Mutations in a minibinder directed at Cas5

The target is the CRISPR-associated protein Cas5 from Methanomicrobiales.

Target sequence: MNLLIISRPGVRIYHELRKSETAWYALRFYDPLETPIGIYISIGSLSAALSLASDLKYFIRKYGIDHFFEVKPGLFCTSAVAKSKYLTRDNASGKWPWKIYVQIDSNATINRYSTLPENGIIVVDGKTQGDYLIPVYCTEEEYVVFQYVF

Starting binder sequence: MTAEERNKQIIKEAYALLMARYERELSAGRVEYKTPSEIFEMGATLVREFRAADAAGKDDEFLARQRAKLRQ

The two are predicted to dock like this:
Amino acid sequence: MNLLIISRPGVRIYHELRKSETAWYALRFYDPLETPIGIYISIGSLSAALSLASDLKYFIRKYGIDHFFEVKPGLFCTSAVAKSKYLTRDNASGKWPWKIYVQIDSNATINRYSTLPENGIIVVDGKTQGDYLIPVYCTEEEYVVFQYVF
Amino acid sequence: MTAEERNKQIIKEAYALLMARYERELSAGRVEYKTPSEIFEMGATLVREFRAADAAGKDDEFLARQRAKLRQ
Repeated sequence: MNLLIISRPGVRIYHELRKSETAWYALRFYDPLETPIGIYISIGSLSAALSLASDLKYFIRKYGIDHFFEVKPGLFCTSAVAKSKYLTRDNASGKWPWKIYVQIDSNATINRYSTLPENGIIVVDGKTQGDYLIPVYCTEEEYVVFQYVF
Repeated sequence: MTAEERNKQIIKEAYALLMARYERELSAGRVEYKTPSEIFEMGATLVREFRAADAAGKDDEFLARQRAKLRQ
């Protein structure tokens, strides 16, 4: 299971975490990988991933734009969905209906869509140079905010 | 106007009021900066509050409370 944290434009959040003795000490247990869009952290359990995201909240707010949980390869969700272990199982089977598409360009600009953008190509591999387009599962209430407001 | 369209309009206005209040409080230094995910969670909470009010037939009271919070 993995935690993806997206860096602010012009920020290398990997570098900023490495400068913090406390953050880096905790992170070395999880084999963090710097990516073109931020940091990708391999974690053994969902509860550990949620705990780590909470512990890193200051750094995510200061140096990051957002963070998502990859519960299976290419299957990302919000914190609220990640906290629901039953919904994670349902997402794996494709039964979870509430999904947005998150576009992240090389300048760390984030756009969100309720439907796949025109000519949009899903790119979920955090190692690819260029733009990303990640499907992210969310709660119904999160989806309603997105649908009604945006 | 359908009920869905009315609910959308109420949620859209309530969210705009929430964001205006947040931006004012942020500028005043009374609240911390929040990530987009945290903003969406604030919005999700607002949707839950609206749905509770709507189930009680209190949509107008819900919206009046959001407007009053901005004036505070």

All structures and effects on binding described here come from computational prediction and are best read as plausible estimates, not measurements.

The first trial makes the mutation Y22F in the binder's first helix, where Y22 has no lasting contact with the target. Predicted binding is essentially unchanged. F22 does not engage the target either, so the hydroxyl group seems to matter little here. The starting design remains the parent sequence, on which further mutations are made.

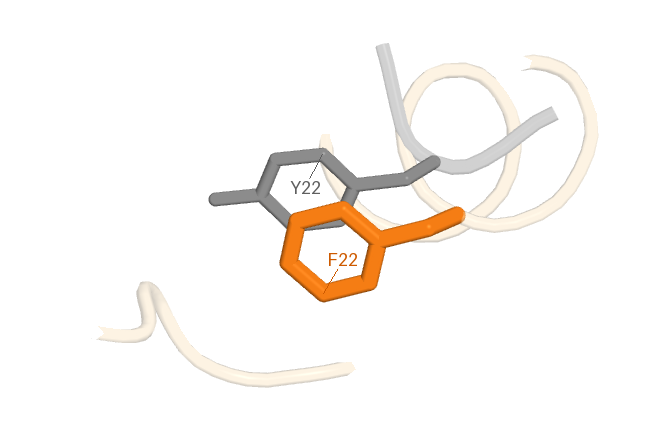
Y22F, with the old side chain in gray and the new one in orange; target residues, blue in these close-ups, are too distant to appear. Here and below, any dashes link polar atoms that lie close in one sampled model; the text goes by what most predictions agree on, which may be fewer bonds.

Trial 2 combines E38Y, F40Q and E41Y in the binder's second helix. E38 forms a salt bridge with target R61, F40 lies against target R112, V145, F146 and F150, and E41 sits near the like-charged target E142. The modelled interaction gets weaker, and the set is dropped. Neither tyrosine finds a partner, while Q40 touches target V145 and hydrogen bonds to the backbone of E142. Losing the salt bridge and the aromatic contacts may outweigh any relief of repulsion.

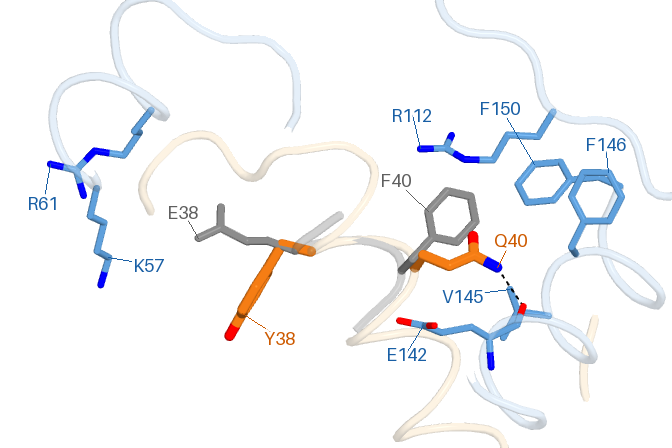
F40Q and E38Y, with target residues including R61, R112, E142 and V145.

Trial 3 introduces Y33K in the loop between the binder's helices, where Y33 rests against target R8. The mutation is predicted to be damaging and is not kept. K33 places a positive charge near that arginine, probably trading a useful contact for repulsion.

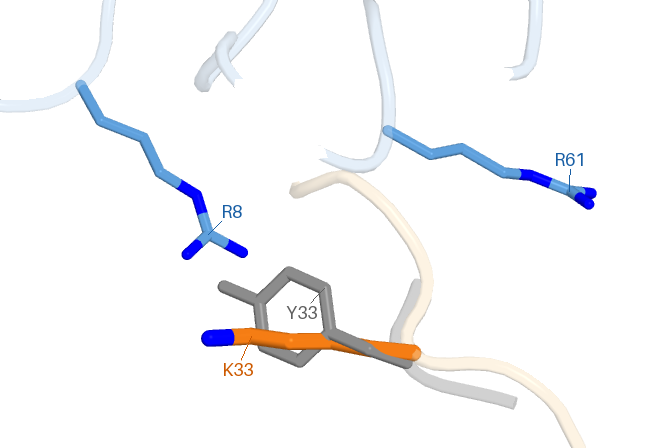
Y33K, with target R8 and R61.

Trial 4 joins Y22F and Y33K with F40D. Of the old binder residues, Y22 is out of contact, Y33 meets target R8, and F40 covers target R112 and the nonpolar V145, F146 and F150. Predicted binding is improved, and this variant becomes the parent sequence. D40 forms a salt bridge with R112 and still touches F146, while binder E32 gains contact with target Y58. K33 remains near R8. Since Y22F alone is neutral and Y33K alone is unfavorable, the new charge pair is the likeliest source of the gain.

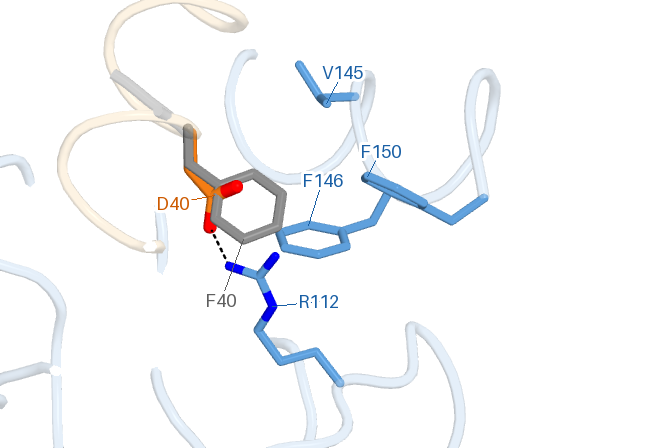
F40D, with target R112, V145, F146 and F150.

In trial 5 the mutations are I11W and D40Q. I11, in the binder's first helix, leans on target Y148, and D40 pairs with target R112. The variant is expected to be a weaker binder and is set aside. W11 reaches target V145, Y148 and F150 and hydrogen bonds to the V145 backbone, while Q40 bonds to the backbone of target E142. However, the R112 salt bridge disappears, as does one between binder R51 and target E141. The new hydrogen bonds apparently do not make up for these losses.

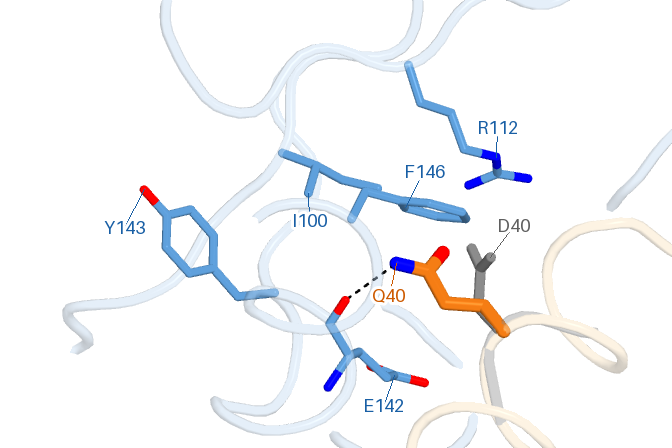
D40Q, with target residues including R112, E142 and F146.

Trial 6 brings together K12R, E38N and D40H. Binder K12 touches target Y148, while E38 and D40 form salt bridges with target R61 and R112, respectively. Predicted binding is sharply reduced, so the parent sequence stays. R12 hydrogen bonds to the Y148 backbone, N38 meets target D66, and H40 lies against target T78, E142 and F146. Binder T35 and P36 also lose touch with D66. Removing the acidic partners of both arginines is a plausible cause.

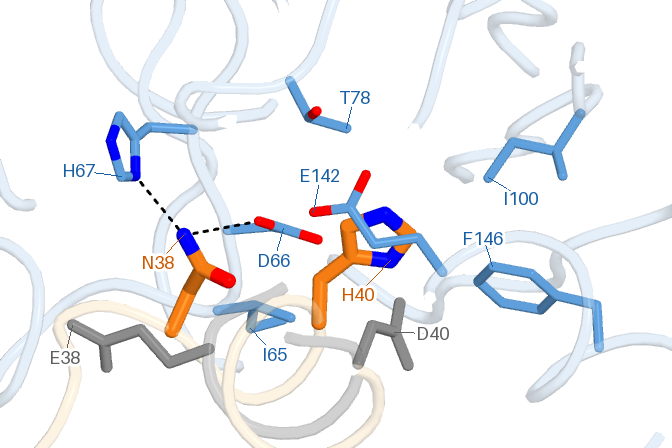
D40H and E38N, with target residues including D66, T78, E142 and F146.

Trial 7 pairs I11L with E32L. Binder I11 contacts target Y148, and E32, in the loop, touches target Y58 and forms a salt bridge with R61. The pair is predicted to be severely damaging and is discarded. The binder can no longer be placed reliably on the target, so there are no new contacts to interpret, and either leucine could be responsible.

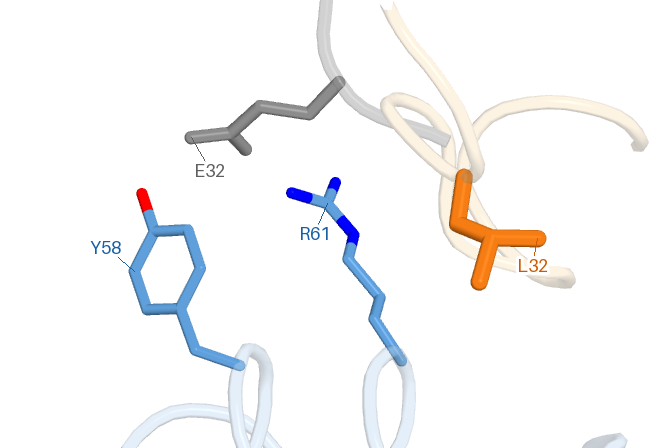
E32L, overlaid on the parent's pose, with target Y58 and R61.

Trial 8 tests T35Q and D40E. T35, at the end of the binder's loop, nestles against target R61, I65 and D66 and hydrogen bonds to D66; D40 pairs with target R112. The modelled interaction gets much weaker, and neither mutation is retained. No dependable binding arrangement emerges. Both side chains grow longer and may overreach their partners, so preserving the charge at position 40 is not enough in this combination.

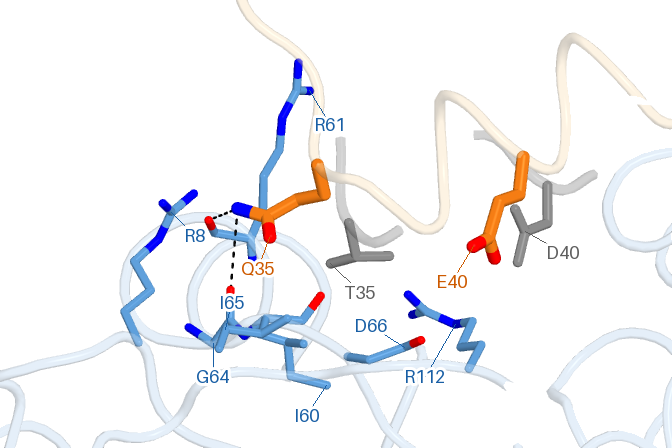
T35Q and D40E, with target residues including R61, I65, D66 and R112.

Trial 9 alters the binder's loop with R30E and E32A. R30 has no regular partner on the target, whereas E32 contacts target Y58 and R61. The result is expected to be a stronger binder and becomes the parent sequence. E30 makes no persistent contact and A32 only grazes R61, so the contacts do not explain the gain, and neither mutation can be credited alone. The salt bridge from position 32 appears dispensable in this setting.

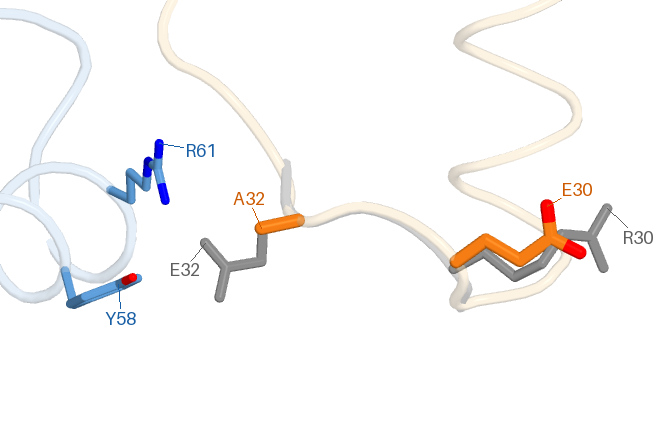
E32A and R30E, with target Y58 and R61.

Trial 10 makes D40F alone, replacing the binder aspartate that pairs with target R112. Predicted binding is greatly reduced, and the aspartate stays. F40 regains its original contacts with target R112, V145, F146 and F150, but the salt bridge is gone, along with a backbone hydrogen bond from binder K33 to target R61. This isolated change supports the reading of trial 4: despite the nonpolar surroundings, matching the arginine's charge seems worth more than aromatic packing.

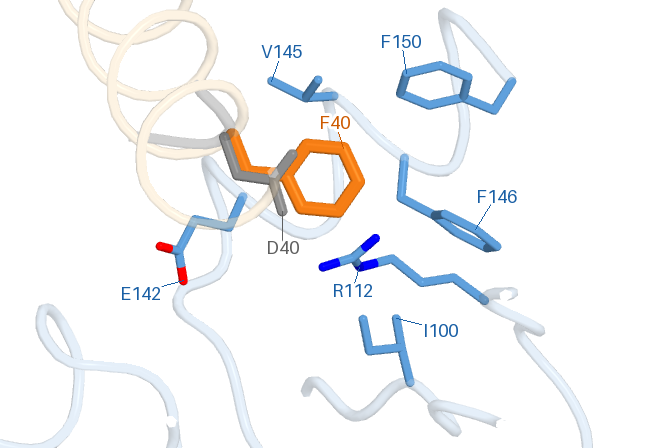
D40F, with target residues including R112, V145, F146 and F150.

Trial 11 makes V47T in the binder's second helix, where V47 lies against target E141 and V144. The mutation is predicted to be highly damaging and is rejected. The model finds no convincing placement for the binder. Threonine is nearly the shape of valine but has a hydroxyl in place of a methyl group, which suggests that this site needs a nonpolar surface. Threonine may also support the helix less well.

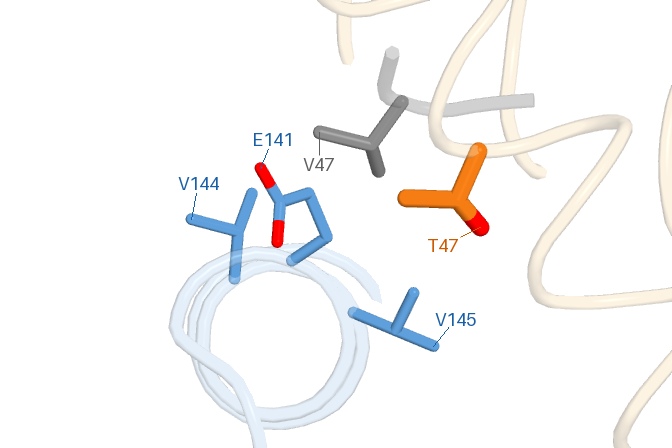
V47T, overlaid on the parent's pose, with target E141, V144 and V145.

Trial 12 combines Y15M, A44V and R51K. Binder Y15 covers target V145, V149 and F150, A44 sits against target E141 and E142, and R51 forms salt bridges with target E140 and E141. This variant is expected to be a far weaker binder and is not carried forward. Its position on the target is uncertain. The loss of an aromatic ring, added bulk at position 44 or the shorter reach of lysine could each contribute.

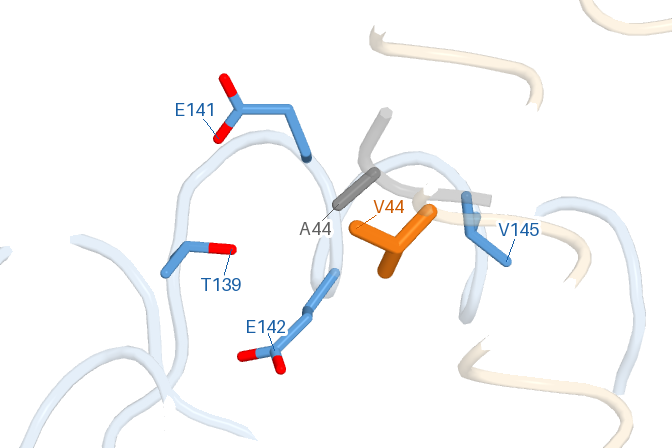
A44V, with target T139, E141, E142 and V145.

Trial 13 applies S37M, E38N and V47E to the binder's second helix. S37 hydrogen bonds to target D66 through both backbone and side chain, E38 pairs with target R61, and V47 meets target E141 and V144. Predicted binding is heavily reduced, and the parent sequence stands. No trustworthy complex is obtained. Methionine lacks the serine hydroxyl, asparagine lacks the charge, and E47 would put an acid beside E141, although these effects cannot be separated.

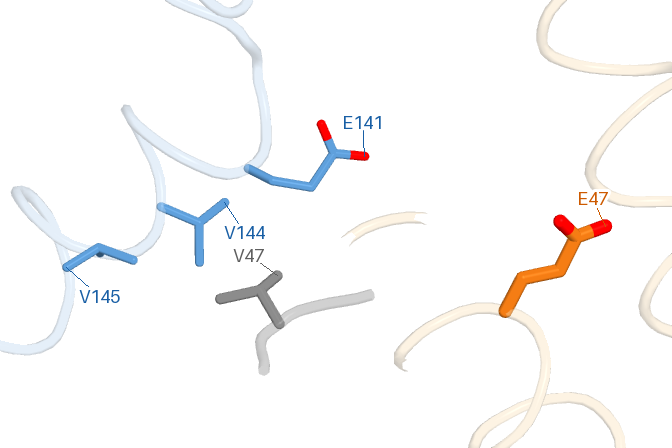
V47E, overlaid on the parent's pose, with target E141, V144 and V145.

Trial 14 introduces N7F in the binder's first helix, where N7 does not consistently reach the target. The mutation is predicted to be advantageous and enters the parent sequence. F7 lies against target Y148, and binder E4 gains a hydrogen bond to the same tyrosine. Further along, binder F22 now meets target I65 and binder L26 meets target R8, while the lysines K33 and K34 of the binder no longer crowd target R8 and R61. The added ring probably extends the nonpolar surface around Y148 and lets the whole helix settle more favorably.

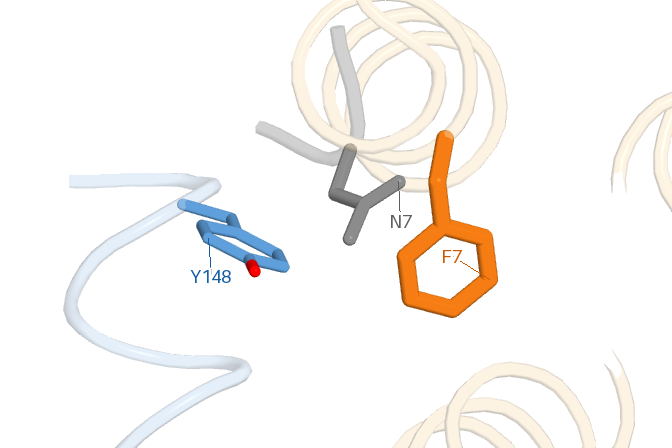
N7F, with the old binder overlaid on the new pose, beside target Y148.

Trial 15 pairs K33R with A44V. Binder K33 only brushes target R61, and A44 sits against target E141 and E142. The modelled interaction gets far weaker, and both mutations are dropped. R33 presses against the like-charged target R8. V44 keeps the alanine's partners, but binder Y15, F22 and L26 lose their contacts with target V145, I65 and R8, respectively. Charge repulsion, a valine too bulky for the gap, or both may displace the first helix.

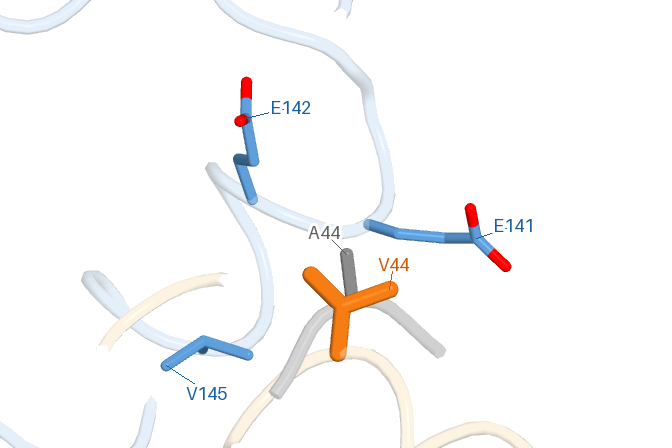
A44V, with target E141, E142 and V145.

Trial 16 tests A32P and E41K. Binder A32 now touches target R61 and shares a backbone hydrogen bond with it, while E41 lies near target E142. Predicted binding is strongly reduced, so the parent sequence is kept. P32 has only glancing contact with target R8 and R61, and the backbone bond is lost, as is one from binder G29 to target K62. Proline has no amide hydrogen and may distort the loop. K41, meanwhile, lands near target K83, exchanging one like-charged neighbor for another.

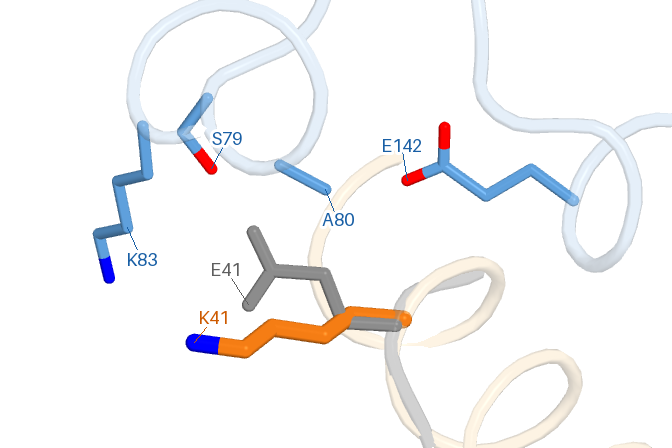
E41K, with target S79, A80, K83 and E142.

Trial 17 makes D40F in the parent sequence that now carries F7, with D40 still paired to target R112. Once again the variant is expected to be a much weaker binder and is discarded. F40 contacts target R112, V145, F146 and F150, while binder F22, L26 and G29 lose their hold on target I65, R8 and K62, respectively. The salt bridge may help position the binder as a whole.

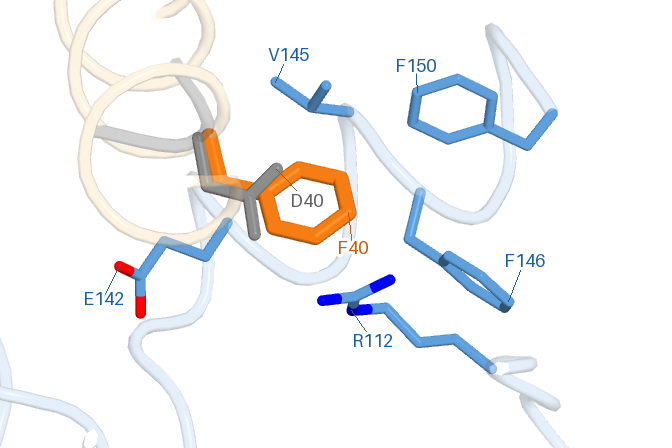
D40F, with target R112, E142, V145, F146 and F150.

Trial 18 combines A14M, A20S and V31P. The two alanines of the binder's first helix do not engage the target, while V31, in the loop, touches target Y58, R61 and K62. The set is predicted to be tolerated, with no clear gain, and is not adopted. M14 and S20 remain out of contact. P31 keeps Y58 and K62, although it and binder A32 no longer rest against R61. Proline seems to fit here by preserving much of the valine's nonpolar contact.

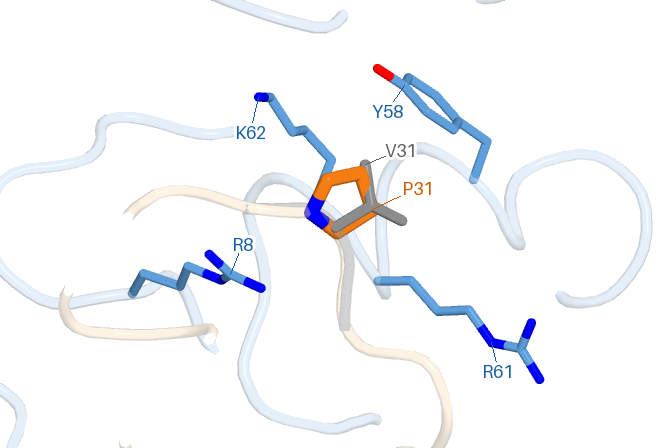
V31P, with target R8, Y58, R61 and K62.

The best design overall is that of trial 14, which carries N7F, Y22F, R30E, E32A, Y33K and F40D. It has a confidently modelled interface and is predicted to bind far better than the starting design.

Final binder sequence: MTAEERFKQIIKEAYALLMARFERELSAGEVAKKTPSEIDEMGATLVREFRAADAAGKDDEFLARQRAKLRQ

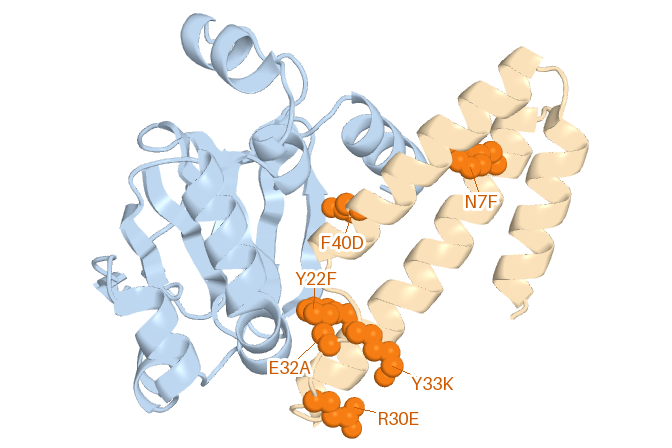
The final complex, with the target in pale blue, the binder in pale orange and the side chains that differ from the start as orange spheres.

For this target, the predictions most clearly favor three binder residues, each tested on its own: aspartate at position 40 to pair with target R112, phenylalanine at 7 against target Y148, and nonpolar valine at 47 against target E141 and V144. With less direct evidence, they favor keeping binder I11 and Y15 on the nonpolar patch around target V145, Y148 and V149, a small alanine at 44, and a loop whose backbone can hydrogen bond to target R61 and K62. The same holds for the binder's polar anchors: S37 with target D66, E38 with target R61, and R51 with target E140.

The predictions disfavor an aromatic ring at binder position 40 and a polar side chain at 47. They also argue against bringing a positive charge close to target R8, even though K33 is carried along in the best design. Proline at 32 and valine at 44 are suspect, but appear only in combinations.